The starting design is a 74-residue minibinder that rests its first and third helices against the target, D-alanine–D-alanine ligase.

Target: MRIAVAYSSKKGLQKEYRKHLEEFLFDQEEEPPPSDFFAEGDSECTINAVMEAFRSKGHTVCGVEADDEAPVNLARSRPDMVFNIAEGLFGDFRESYIPMVCERLGLPYSGSGPLTLAVCLNKERTKEILSYHSIPNARFMTVSPNEKINLDGFKFPAIIKPVAEGSSKGIFDDSVVDDARTAKKRIVEKIRKYRQPVIVEEFLDGREFTVAAWGNGTGFEVLPIISISYDELPSNARKIYSYEAKWVWDTPEKPLDIFKCPADLTSKEKKLIEDTVRKTCAVLGVKDLCRVDIRFDSKGVPNVLELNPLPGILPNPDDNSCFPKAARTAGYNYPDMLDNIIRIAAKRWGIGKESENRRTGERAAKKSRKSK

Starting binder: MSRSDDDSDRTQAELEKAAREVMNELIWARRRGASPETLRRLERRARELIEQMDPDSELAYHFQEYFWDHFPDR

A model of the two together, with the target as the first chain:
Amino acid sequence: MRIAVAYSSKKGLQKEYRKHLEEFLFDQEEEPPPSDFFAEGDSECTINAVMEAFRSKGHTVCGVEADDEAPVNLARSRPDMVFNIAEGLFGDFRESYIPMVCERLGLPYSGSGPLTLAVCLNKERTKEILSYHSIPNARFMTVSPNEKINLDGFKFPAIIKPVAEGSSKGIFDDSVVDDARTAKKRIVEKIRKYRQPVIVEEFLDGREFTVAAWGNGTGFEVLPIISISYDELPSNARKIYSYEAKWVWDTPEKPLDIFKCPADLTSKEKKLIEDTVRKTCAVLGVKDLCRVDIRFDSKGVPNVLELNPLPGILPNPDDNSCFPKAARTAGYNYPDMLDNIIRIAAKRWGIGKESENRRTGERAAKKSRKSK
Amino acid sequence: MSRSDDDSDRTQAELEKAAREVMNELIWARRRGASPETLRRLERRARELIEQMDPDSELAYHFQEYFWDHFPDR
């Protein structure tokens, strides 16, 4: 198959940031965006690993930066499928750019569509849909800039997060608060720093999991569930996967054993989690793959914390990328995982029969090259 | 800053270890309500270590996020 890998490289995001400052007025007299804006961009190593993995499976592969030229470059490359990993930099729809371009151009693409990606990036919109469908999720409220803060009747402890940031950005150990006074202070601070609304959620302190899944309809499959253990955190630390846990307390000299796969679950617990994940993906319109964060409440009911329809897929097992970790536990190496995602997407778009015939010929040619 | 190819990873690893140790001390000092002078000294020491890291260091980026969030009046 001809695959275009669409990505947002760190260098590409830096270039777009500089261009944005030069050509469009930003609120530059106030505070600039955080310098870590580009930390979510793809490294050249990761981009190359994805492309080489697809080539090793017999695909013809090119890379496309998710920049202003992406529509022209995607049209010129004429792919059978676009494999999307691009997270973007600016706006509430930053993860939706490549899917939107693909739909405009009539190109098949991997993963969820632009509406699902945009909704899932916003914690408030996601939780509203979950609540409408009676899918358990922690009680919450949001506070917008300049809004009066009213926490009357809210239960503590609570966790305070930016509404539309990914990957535990803006989540520190002190983001968990025990009373309304501290909560008000933290809300004001986070609104000022992140220049967006914050969400205040009742803090669940039961067992936590991250759940990779792939497939569509009757082919939907939950991969081996990953448990998230806080037993090795410092005794005074909150039981969250905080910035401090990730970057400060987990060291080469004293590594924290946080992610365990498969999770130690009873059959009943596993079924409850799997049923919750399946329903959540269905109501939010997820396609092809996702990762869902789950935490038990005090009654052992799985609650959805977050849905990640564009999950990280870092190649190195040591980087704690949870979708690849679950896939490896299921017996998929990195190329096999990526090839299966494309096969799932191709089936959804109705291009699998022609690709199967071509792949059979390519496999024969590739076997001949490997025997040298 | 120029380094020998054989020593560069070890030097980066030593910087990362030292920076994590200072960051941990800063985090707990802030939680305990240490004096502004103590916090500023720890922040300065951490920043000096981070400035010696590789420019593309992912760890350096994440430590700058902590400073941005907790020490904005630099």

Helix 1 lies along target V248 and W249 and forms salt bridges with target D173 and D174. Helix 3 covers target F172, K193, Y243 and W247. All structures and binding outcomes here are computed, not measured. Mutated residues always belong to the binder, and the partners they touch to the target. Each step is compared with the reference, the best design so far.

Problem: H62 hydrogen-bonds to Y243 and W247, while W68 leans on P34 and K193. What does H62I/W68T do?

Solution: Predicted affinity holds about level, and the reference stays. I62 keeps the backbone bond to Y243 and touches both rings, while T68 only grazes K193. The new packing may offset the lost contacts.

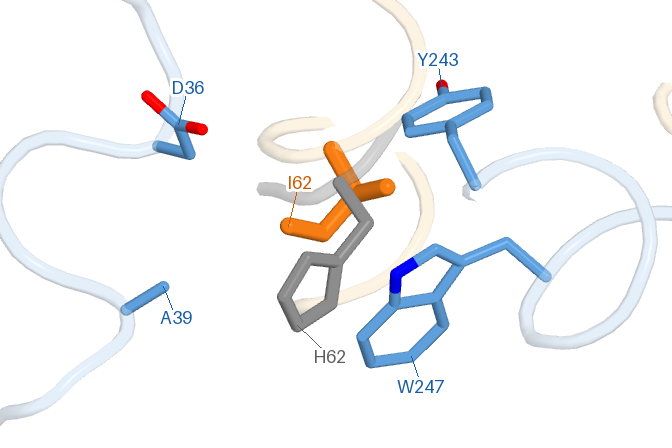
H62I near target Y243 and W247, with the old side chain gray, the new one orange and target residues blue. Here and below, any dashes link polar atoms that lie close in one sampled model; the text goes by what most predictions agree on, which may be fewer bonds.

Problem: K17 touches E253, and R20 meets T251 and bonds to the W247 backbone. How does K17A/R20Q fare?

Solution: Predicted affinity falls. Q20 keeps arginine's contacts and adds a bond to the D250 backbone, but A17 has no steady partner. Removing two positive charges near acidic target residues may be the cost.

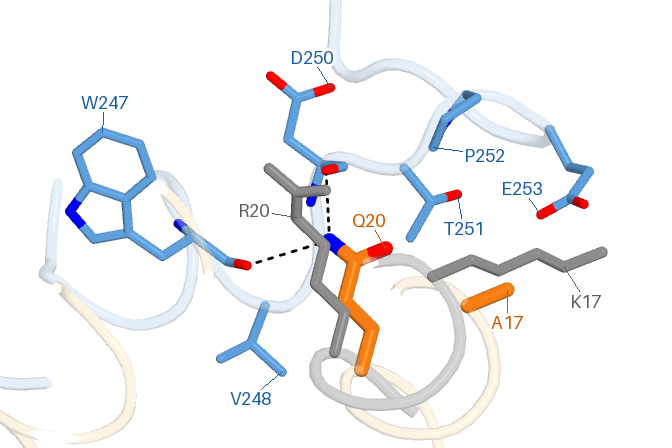
K17A/R20Q beside target W247, D250, T251 and E253.

Problem: R20 bonds to the backbone of W247, which L59 also touches. What follows from R20H/L59I?

Solution: The pair lowers predicted affinity. Both new residues keep the old contacts and H20 reaches V248, though binder N24 loses touch with it. Mostly neutral histidine may be a poor substitute for charged arginine.

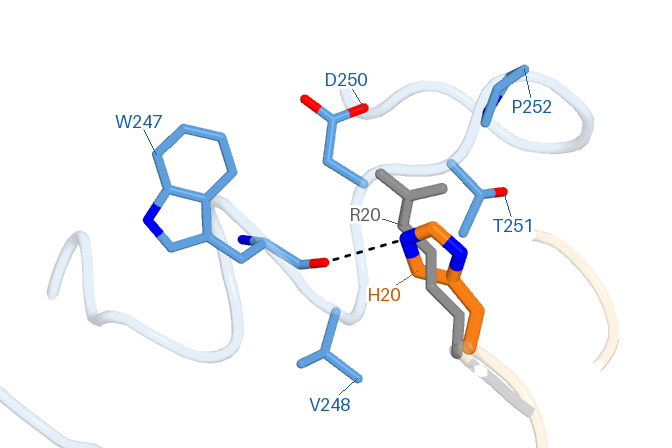
R20H with target W247, V248 and T251.

Problem: E65 touches F172 and the like-charged D36, while D69 touches F172 and salt-bridges K193. What about E65F/D69L?

Solution: Predicted affinity rises, making this the reference. F65 nestles among F37, F38, K169 and F172, L69 meets F172, K193 and Y194, and binder Y61 now engages F37. Trading charge repulsion for aromatic packing probably helps.

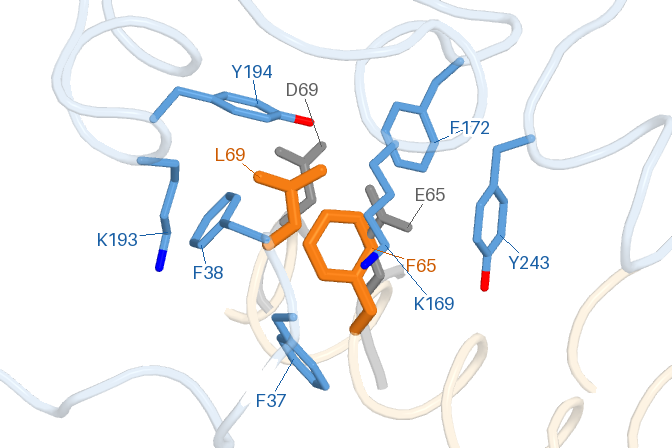
E65F/D69L among target F37, F38, K169, F172, K193 and Y194.

Problem: Y61 touches F37 and bonds to its backbone, and F63 contacts Y243, W247 and V248. What does Y61L/F63W bring?

Solution: A steep fall in predicted affinity. L61 scarcely reaches D36 and F37, and W63 bonds to the W247 backbone but loses phenylalanine's packing. Binder K17, M23 and H70 also lose contacts, suggesting a wider disturbance.

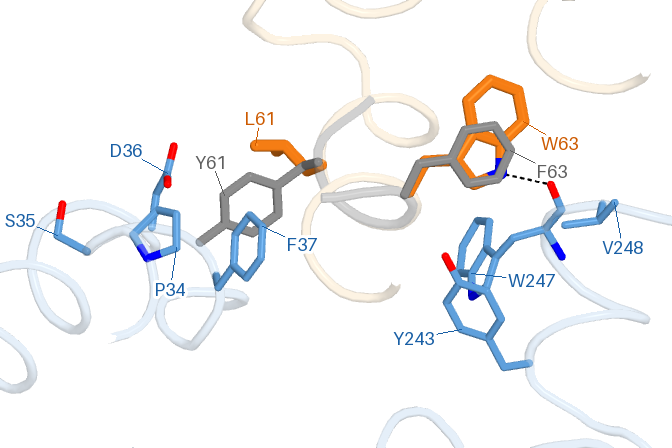
Y61L/F63W near target D36, F37, Y243 and W247.

Problem: Y61 holds F37, and W68 spans P33, P34, F37, F38 and K193. How does Y61R/W68I compare?

Solution: Predicted affinity drops sharply. The binder cannot be placed reliably, so its new contacts are unknown. Removing two rings from a largely hydrophobic patch is a plausible cause.

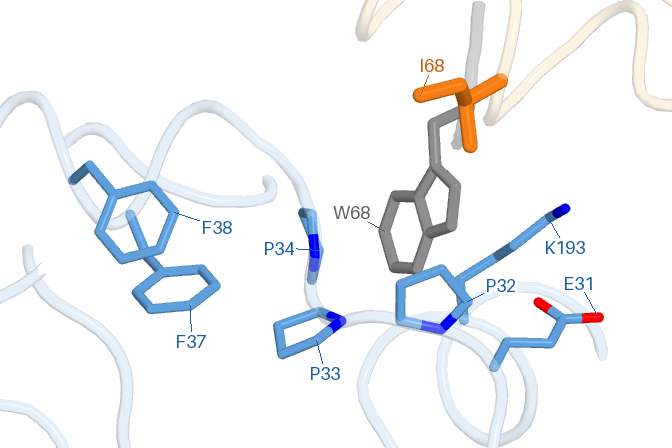
W68I with target P33, P34, F37, F38 and K193.

Problem: K17 meets E253, and R20 meets W247 and T251. What happens with K17N/R20V?

Solution: The loss in predicted affinity is large, and no dependable binding arrangement emerges. Lost positive charge may matter, as may valine's short side chain, which cannot hydrogen-bond.

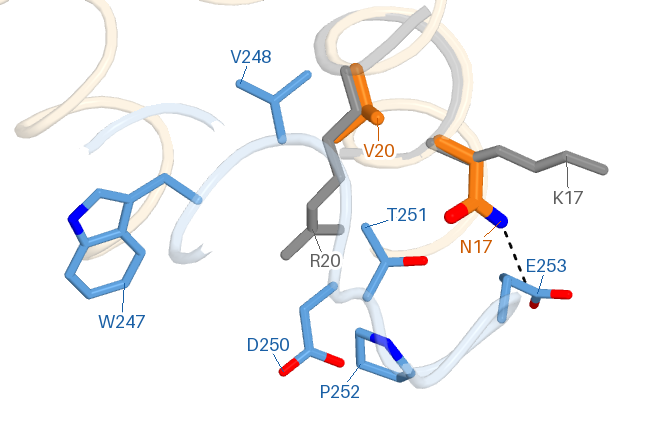
K17N/R20V beside target W247, T251 and E253.

Problem: Y61 rests on F37, and F65 on F37, F38, K169 and F172. Where does Y61R/F65M lead?

Solution: Predicted affinity falls heavily. R61 gains a salt bridge with D36, while M65 touches F37 and Y243 but misses F172, as binder H70 now does too. The bridge apparently cannot replace the aromatic packing.

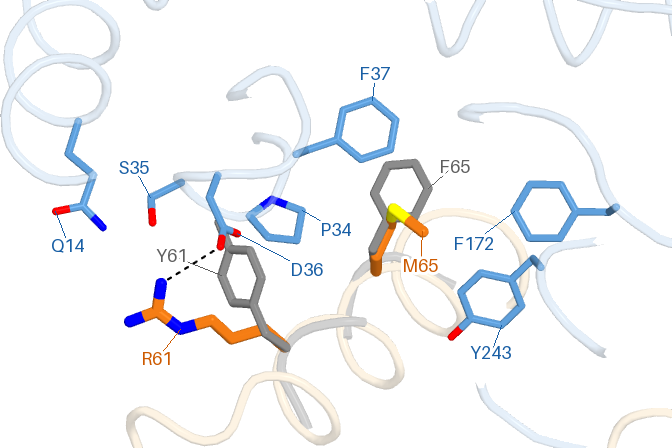
Y61R/F65M near target D36, F37, F172 and Y243.

Problem: R30 salt-bridges D174, and F63 contacts Y243, W247 and V248. What is the effect of R30A/F63M?

Solution: Predicted affinity declines. A30 has no lasting contact and M63 merely brushes W247. Either loss could be responsible.

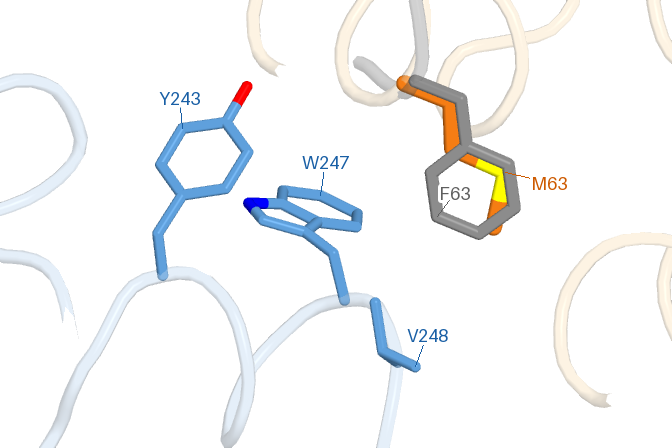
F63M with target Y243, W247 and V248.

Problem: Neither E16 in helix 1 nor P72 in the tail loop touches the target steadily. What does E16A/P72G do?

Solution: It cuts predicted affinity severely. A16 remains out of contact, G72 skims target E31 and K193, and binder M23 leaves V248. These small changes do not explain so large a fall.

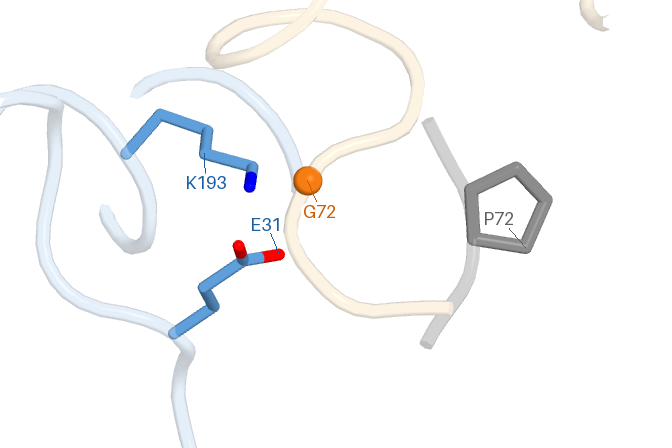
P72G near target E31 and K193, with the old binder laid onto the new pose.

Problem: Q64 touches F37, and L69 lies against F172, K193 and Y194. How does Q64E/L69D fare?

Solution: Predicted affinity climbs, and this becomes the reference. E64 has no steady partner. The restored D69 touches F172, salt-bridges K190 and hydrogen-bonds to Y194. Those polar links may explain the gain, though neither mutation is tested alone.

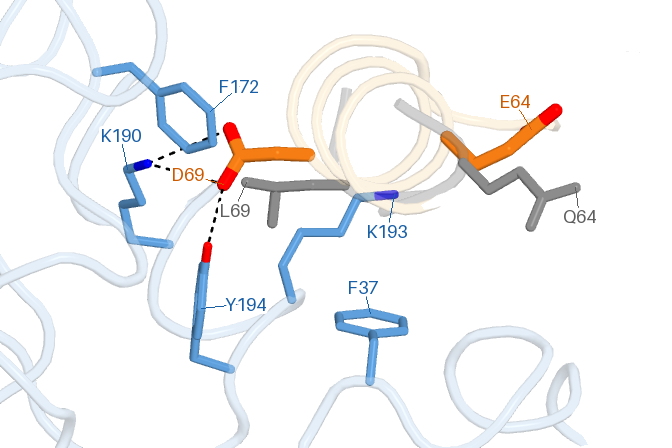
Q64E/L69D among target F37, F172, K190 and Y194.

Problem: R20 contacts W247 and T251, while R31 salt-bridges D173 and bonds to the N236 backbone near the like-charged R238. What comes of R20M/R31Y?

Solution: Predicted affinity plunges, and the modelled placement is too uncertain to read. Losing both arginines probably deprives helix 1 of polar anchors.

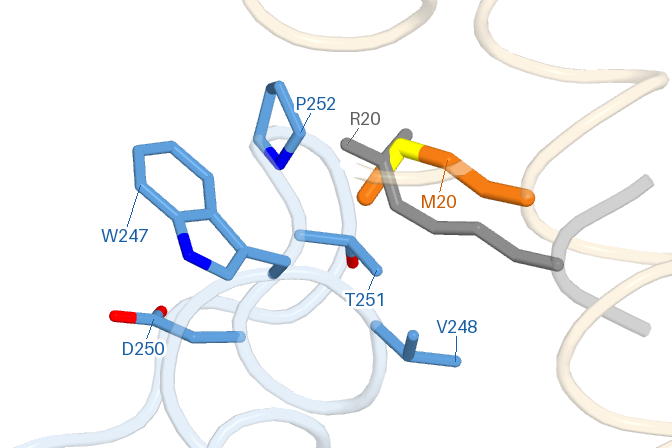
R20M beside target W247, D250 and T251.

Problem: F63 sits against W247 and V248, and D69 engages F172, K190 and Y194. What about F63H/D69N?

Solution: Predicted affinity is essentially unchanged, so the reference stands. H63 touches W247 and bonds to Y243, while N69 keeps F172 and Y194 without the salt bridge. Binder R20 and H62 lose hydrogen bonds as N24 and Y66 regain packing, and the changes seem to balance.

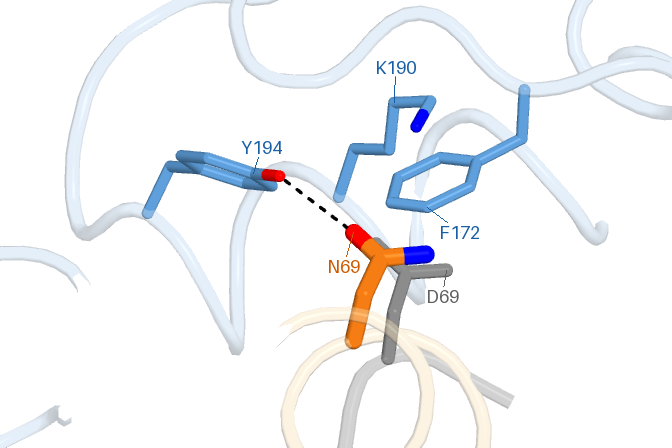
D69N with target F172, K190 and Y194.

Problem: R20 meets W247 and T251, and W68 spans P33, F37, F38, K193 and Y194. How does R20Q/W68F compare?

Solution: Predicted affinity ends far lower, and the binder shifts. Q20 keeps arginine's contacts, but F68 finds no steady partner. The smaller ring, the lost charge or both may be responsible.

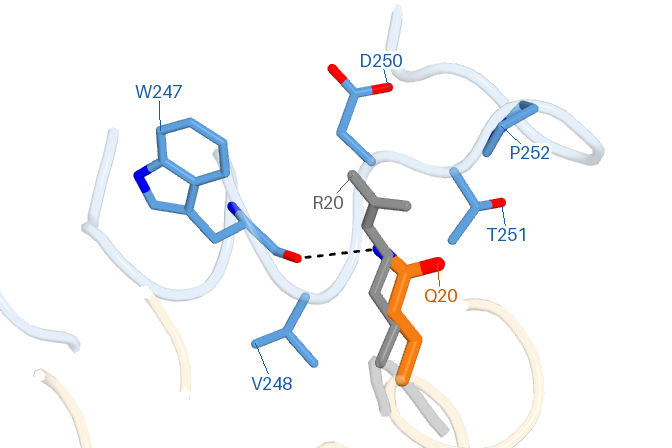
R20Q near target W247 and T251.

Problem: R30 salt-bridges D174, and Y66 lies against F172 and E244. What does R30Y/Y66W bring?

Solution: A rise in predicted affinity, and a new reference. Y30 hardly reaches D174, while W66 keeps both partners and adds a hydrogen bond to E244. The indole, offering a broad ring and a donor, is the likelier contributor.

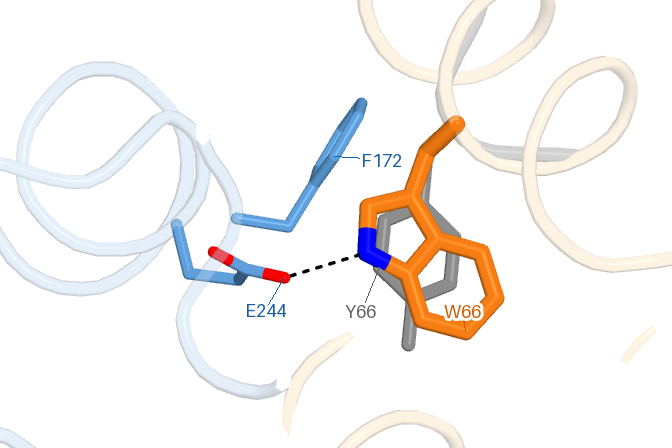
Y66W with target F172 and E244.

Problem: R20 contacts W247, V248 and T251, and R31 links to D173 and N236. What happens with R20S/R31L?

Solution: Predicted affinity falls a long way, with no trustworthy placement. As with R20M/R31Y, losing two long, charged side chains probably loosens helix 1.

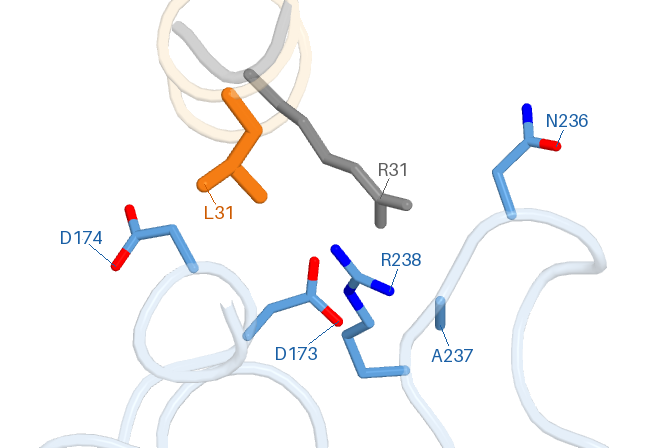
R31L near target D173, N236 and R238, with the variant laid onto the earlier design's pose.

The best design overall carries R30Y/Q64E/E65F/Y66W. Its predicted affinity is far above the start's, and its interface is modelled with confidence.

Final binder: MSRSDDDSDRTQAELEKAAREVMNELIWAYRRGASPETLRRLERRARELIEQMDPDSELAYHFEFWFWDHFPDR

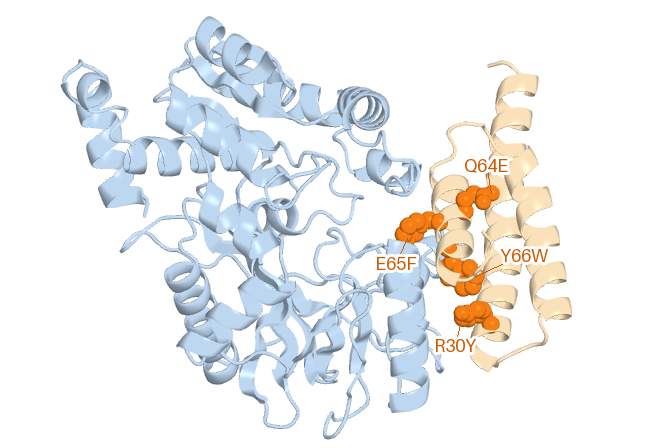
The final complex, with the target pale blue, the binder pale orange and side chains that differ from the start as orange spheres.

Against this target, the predictions favor an aromatic face on helix 3: Y61 by target D36 and K169, F63 on W247 and V248, F65 and W66 around F172, and W68 against P34, K193 and Y194. Polar links complete it, from binder W66 to target E244 and from binder D69 to target K190 and Y194. On helix 1, they favor R20 at the target's W247 backbone and R31 at its D173, while the unmutated M23, I27 and W28 supply hydrophobic cover for target V248 and W249.

The predictions disfavor an acid at binder position 65, non-aromatic replacements for Y61, tryptophan or methionine at 63, and every tested replacement of R20 or R31. Shrinking W68 is risky, as is changing E16 and P72 despite their lack of steady contacts. Because all mutations come in pairs, each single-position preference remains an inference.